# Fitting a minibinder to a type II secretion G protein

An isoleucine sits midway along a target helix, a nonpolar knob with lysine, glutamate and asparagine for neighbours. The target is a type II secretion system G family protein from Burkholderiales, and the binder has 88 residues.

Target sequence: MALLLSISVPKYFHSLDYSKEVILKENLRVVRKTIDQYYSDAGHYPDDLDELVAKKYLRALPVDPITDSTATWILIAPEDIKSGKLFDLHSGAQGATRDGIAFSQL

Starting binder: SEEEIERLIEAFIRILREEYGDDPNPYDSYDELSDEERAEYFEEFEAAMESGDEADYRKEVRAARRAGIDYFFLLGLFLRYLEALEAA

Backbone model:
Amino acid sequence: MALLLSISVPKYFHSLDYSKEVILKENLRVVRKTIDQYYSDAGHYPDDLDELVAKKYLRALPVDPITDSTATWILIAPEDIKSGKLFDLHSGAQGATRDGIAFSQL
Amino acid sequence: SEEEIERLIEAFIRILREEYGDDPNPYDSYDELSDEERAEYFEEFEAAMESGDEADYRKEVRAARRAGIDYFFLLGLFLRYLEALEAA
């Protein structure tokens, strides 16, 4: 019987992917909390992520660690479009976590 | 090992949440860091992470919080540290 040759799996490539997943989740949590704080203060939702930075709710735009970009976030509007434009967000990245959850559904 | 790295990731995130609390953007008139200051923080951050001691992680995160360094910047430093480990 011939066993398949052992394929070297780099020790850190799964851990780096995991760190990006964790950082993505943390970015989403912080931005969502910031949107809630903005709404609590202003009585309406912000128009975009740039408004959160301009009004000093965030010091900088988050970088999506999967896409390595600040421009690939998908912004979700509230049902009542008169109340603002940024209610929620998702990663615009393709793919899924190691547990099989799409990045866009985090 | 992979398990050790995952525990480091989880410990770092837990400590980050504990130290920053509900204010991920401590905008206390702190000016943006210069390139030299960023390099200095990365070296200090690296040393703390290499210690393997959560007390050192917490000390570094607390120092960053006091310096007005925002949450996203620290997450970026952490990712940069992990990328450097992979490259080594």

That knob is target Ile23. The binder lays its first and fourth helices along the helix carrying it, while its loops reach toward target Arg59. Every structure here, and every gain, loss or tie, is computed rather than measured. Each variant edits the parent, the best binder so far, and replaces it only by improving on it.

## Lysine in place of Arg17, glycine in place of Leu79

Arg17 forms a salt bridge with target Glu26 beside target Arg29, while Leu79 rests on target Lys20 and Ile23. The variant is predicted to stick worse than the parent. No reliable pose emerges. Glycine could cost both packing and helix stability, but neither edit can be blamed alone.

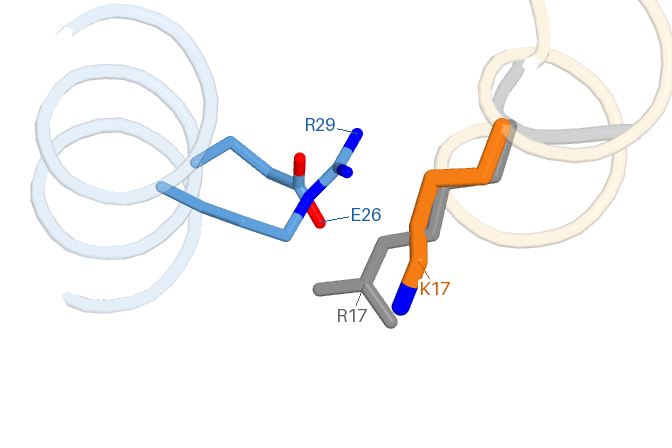
Lysine (orange) in place of binder Arg17 (gray), near target Glu26 and Arg29 (blue). Only one of the repeated predictions is pictured each time, with dashes for its possible hydrogen bonds; the text counts only contacts that most of the models share.

## Aspartate in place of Glu2

Glu2, at the start of helix 1, grazes target Lys11, His14 and Ser15. The edit boosts predicted binding and is carried forward. Asp2 makes a backbone-mediated hydrogen bond with target Ser15, so the shorter side chain may let this helix end settle closer.

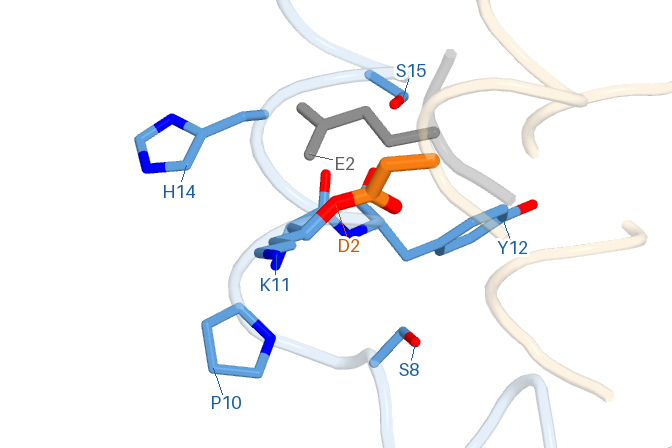
Aspartate in place of Glu2, near target Lys11, His14 and Ser15.

## Glutamine in place of Glu6, proline in place of Gly21

Glu6 lies against target Tyr18 and pairs with target Arg98; the loop residue Gly21 skims target Lys33. Affinity is expected to stay put. Gln6 keeps the tyrosine contact without the salt bridge, suggesting that the charge pair is dispensable.

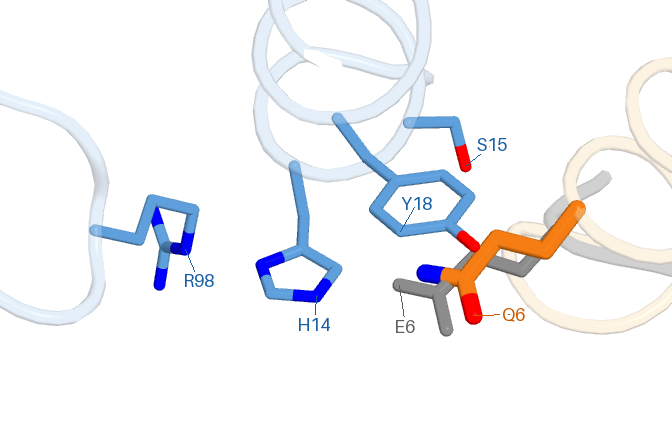
Glutamine in place of Glu6, near target Tyr18 and Arg98.

## Glutamine in place of Asp22

The parent's Asp22, in a loop, hardly reaches target Lys33. The edit leaves the modelled grip unchanged. Gln22 hydrogen-bonds to that lysine, but such a bond may do little more than replace one to water.

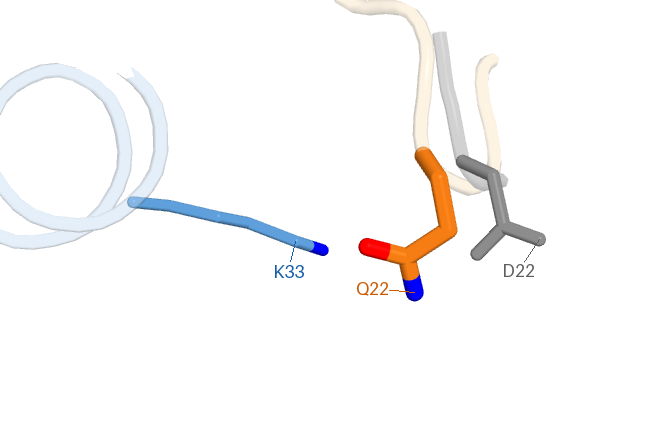
Glutamine in place of Asp22, near target Lys33.

## Arginine in place of Leu75

Leu75, on helix 4, sits against target Ile23 and Glu26. The arginine variant is predicted to stick far worse. It finds no convincing pose, probably because a long, charged side chain cannot be buried against isoleucine, even with a glutamate nearby.

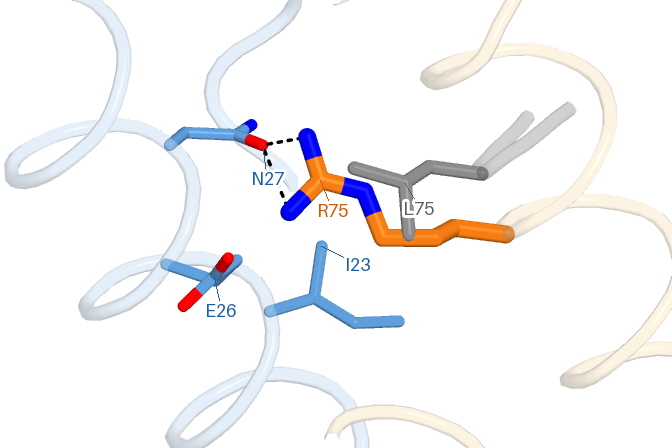
Arginine in place of Leu75, near target Ile23, Glu26 and Asn27.

## Phenylalanine in place of Ile9

Ile9, on helix 1, nestles among target Tyr18, Ser19 and Val22. The swap impairs computed binding. The ring keeps those partners and adds target Ile23, but binder Ile13 loses target Val22, as though the extra bulk props the helices apart.

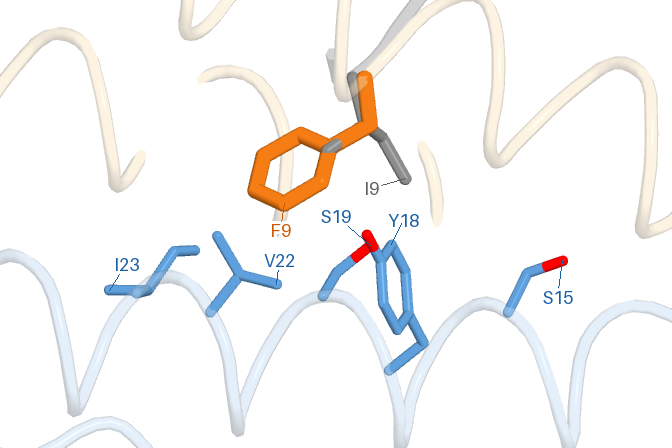
Phenylalanine in place of Ile9, near target Tyr18, Ser19, Val22 and Ile23.

## Alanine in place of Leu85

Leu85, near the end of helix 4, leans on target Tyr12. Predicted affinity holds steady. Alanine only brushes target Ile7 and Tyr12, so this peripheral packing seems to contribute little.

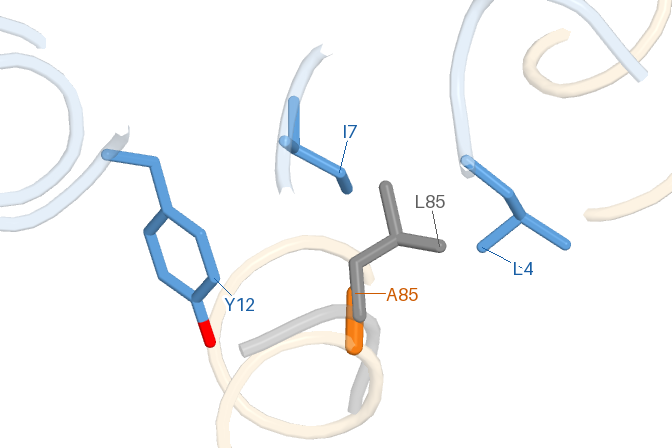
Alanine in place of Leu85, near target Ile7 and Tyr12.

## Lysine in place of Ile9

Ile9 offers a nonpolar surface to target Tyr18, Ser19 and Val22. Lysine greatly loosens the predicted grip. No dependable pose remains, and the likely cause is the cost of stripping water from a charge between the helices.

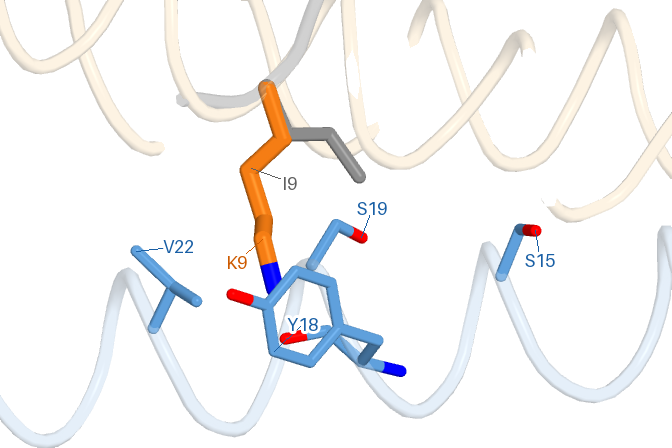
Lysine in place of Ile9, overlaid on the parent's pose near target Tyr18, Ser19 and Val22.

## Glutamine in place of Glu10, arginine in place of Asp70

Glu10 hydrogen-bonds to target Tyr18, and Asp70, just before helix 4, lies against target Arg59. This variant is computed to stick far worse. Its placement is uncertain. Repulsion between the two arginines is plausible, though the glutamine may also contribute.

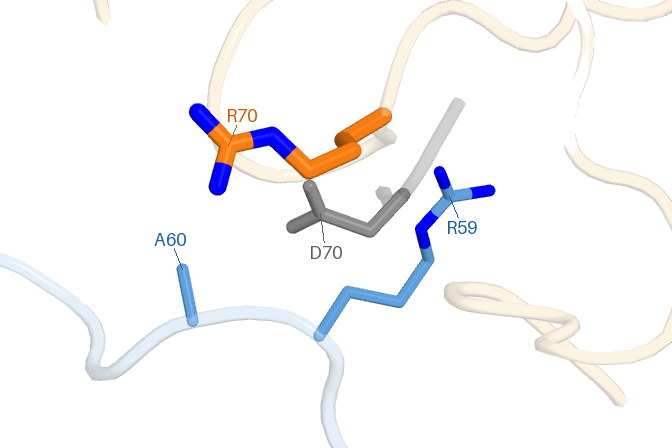
Arginine in place of Asp70, near target Arg59 and Ala60.

## Valine in place of Leu82

Leu82, on helix 4, makes only glancing contact with target Leu16 and Ser19. Valine boosts predicted binding and joins Asp2 in the parent. It settles against target Leu16, suggesting that a shorter, branched side chain fits this spot more snugly.

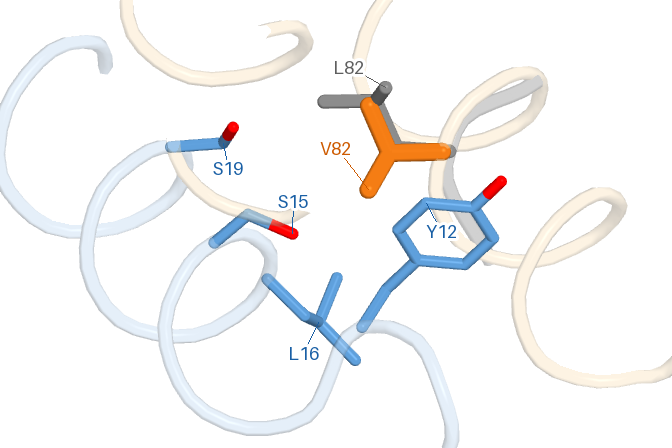
Valine in place of Leu82, near target Leu16 and Ser19.

## Glutamine in place of Leu75

Leu75 covers target Ile23 and Glu26. With glutamine, affinity is expected to fall sharply. Gln75 still meets the isoleucine and hydrogen-bonds to target Asn27, but binder Ile13 and Phe72 lose target Val22 and Val30, respectively. One hydrogen bond apparently cannot repay burying a polar group here.

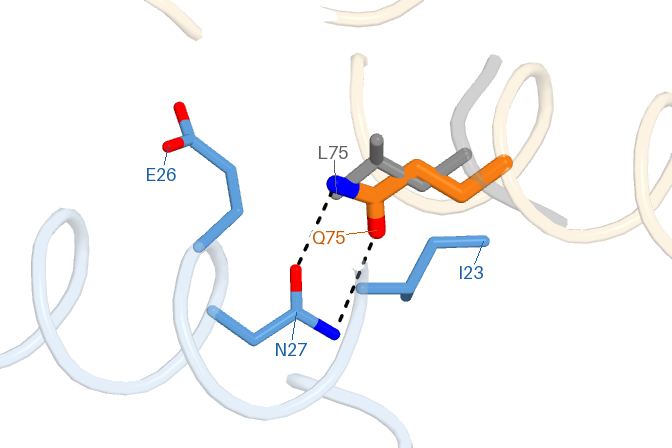
Glutamine in place of Leu75, near target Ile23, Glu26 and Asn27.

## Valine in place of Leu75

This edit shortens the side chain spanning target Ile23 and Glu26. It loosens the modelled grip, though less than arginine or glutamine does. Valine reaches only the isoleucine, so it seems to have suitable chemistry but too little length.

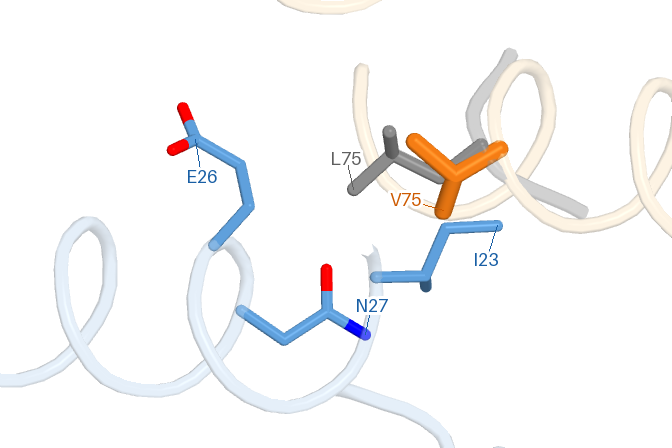
Valine in place of Leu75, near target Ile23, Glu26 and Asn27.

## Glutamine in place of Phe72

Phe72, early in helix 4, lodges between helix and loop on the target, against its Asn27, Val30, Leu58 and Pro62. The variant is predicted to stick worse. Glutamine scarcely engages this pocket, presumably lacking the ring's broad nonpolar face.

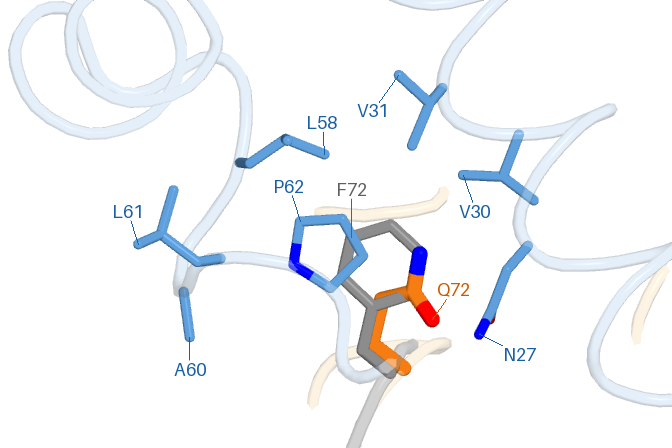
Glutamine in place of Phe72, near target Asn27, Val30, Leu58 and Pro62.

## Tyrosine in place of Gly21, lysine in place of Leu85

Gly21 lies just within reach of target Lys33, and Leu85 touches target Tyr12. Together the edits do not appreciably alter computed binding. Tyr21 gains a backbone hydrogen bond with target Lys33, while Lys85 has no lasting partner. Both positions look tolerant, although opposing effects could cancel.

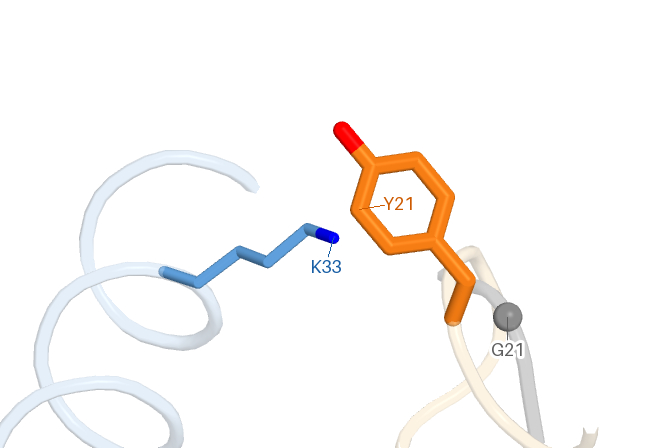
Tyrosine in place of Gly21, near target Lys33.

## Valine in place of Pro26, leucine in place of Glu86

Pro26 brushes target Arg59 from a loop, and Glu86 rests on target Tyr12. Predicted affinity decreases. Leu86 adds target Leu16, Val26 holds no steady contact, and binder Tyr27 loses target Lys56. A slacker loop could be responsible, but the two edits cannot be separated.

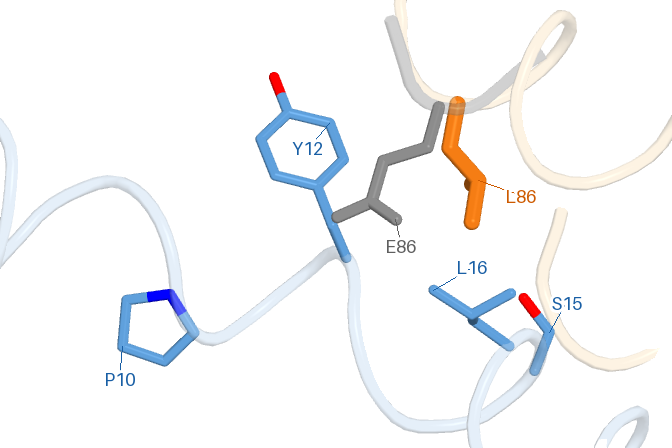
Leucine in place of Glu86, near target Tyr12 and Leu16.

## Tyrosine in place of Phe78

Phe78, midway along helix 4, only skims target Ser19. The added hydroxyl weakens the predicted grip. Tyr78 actually makes fuller contact with that serine, so the contacts do not explain the loss.

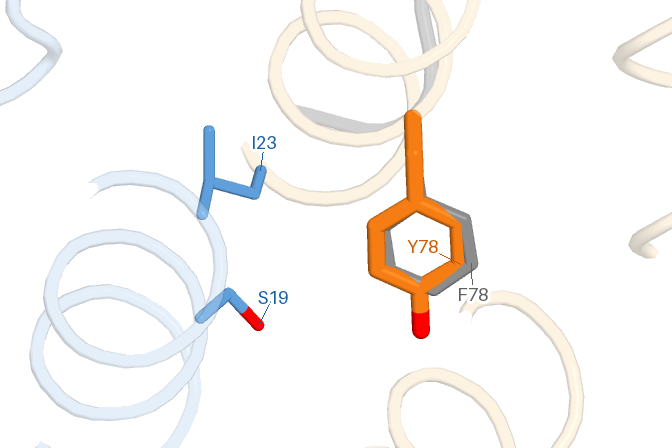
Tyrosine in place of Phe78, near target Ser19 and Ile23.

## Tryptophan in place of Phe72

Phe72 occupies the pocket formed by target Asn27, Val30, Leu58 and Pro62. With the larger ring, the binder is predicted to stick worse. Tryptophan reaches target Val31 and hydrogen-bonds to the backbone of target Ala60, but leaves target Leu58, while binder Leu75 loses target Glu26. It may be too large to fit without shifting its neighbours.

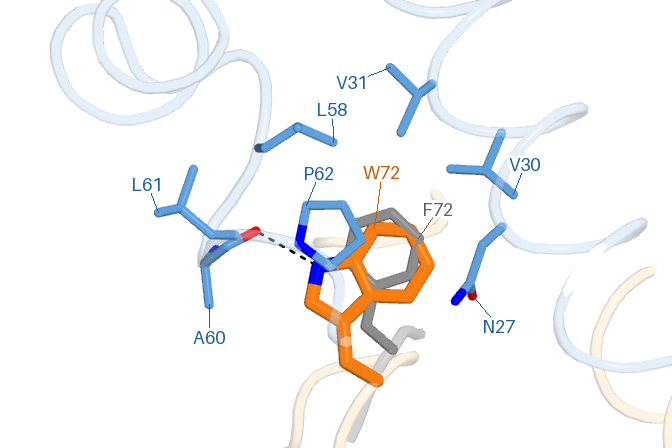
Tryptophan in place of Phe72, near target Val30, Val31, Leu58 and Ala60.

## Phenylalanine in place of Asp2, glutamine in place of Tyr71

Asp2 touches target His14 and hydrogen-bonds to target Ser15; Tyr71 hydrogen-bonds to target Glu26 and lies on target Val30. The pair improves the modelled grip, and both edits are kept. Phe2 spreads over target His14, Ser15 and Tyr18, with a main-chain hydrogen bond to target Lys11, while Gln71 only grazes target Val30. The new aromatic packing is an appealing explanation, but neither edit is tested alone.

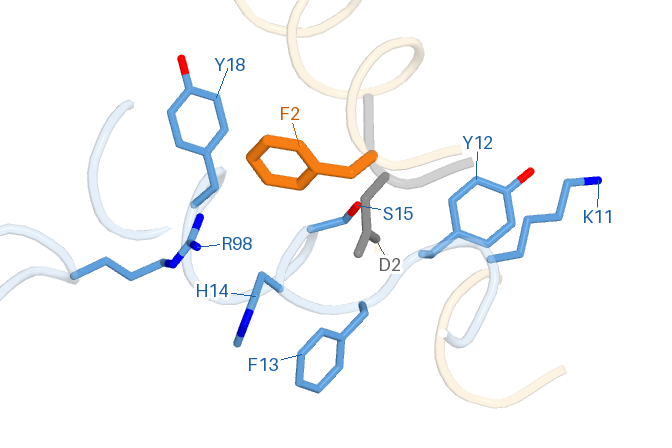
Phenylalanine in place of Asp2, near target Lys11, His14, Ser15 and Tyr18.

## What this target wants

The best design carries Phe2, Gln71 and Val82. It has a confidently modelled interface and is predicted to bind far better than the starting binder.

Final binder: SFEEIERLIEAFIRILREEYGDDPNPYDSYDELSDEERAEYFEEFEAAMESGDEADYRKEVRAARRAGIDQFFLLGLFLRYVEALEAA

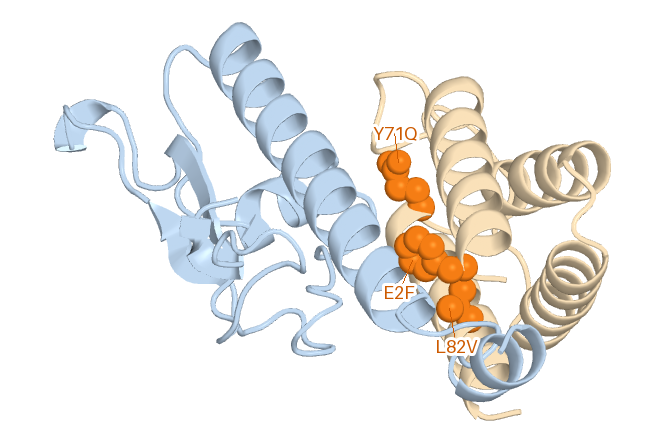
The final complex, with the target pale blue, the binder pale orange and the changed side chains as orange spheres.

The predictions favor a closely fitted nonpolar core: binder Ile9 against target Val22 and Ile23, binder Leu75 against target Ile23, and binder Phe72 in the pocket around target Val30, Leu58 and Pro62. Positions 9 and 75 suit medium aliphatic side chains, and position 72 suits a single aromatic ring. Binder Leu79 extends this surface, and compact valine is favored at 82, facing target Leu16. Phenylalanine at 2 is supported only together with glutamine at 71, while binder positions 6, 21, 22 and 85 appear forgiving.

The predictions argue against charged or polar groups in the core, a shorter side chain at 75, tyrosine at 78 and, less certainly, positive charge facing target Arg59. They also disfavor extra bulk at 9 and 72, where the contacts a larger ring gains seem to come at its neighbours' expense.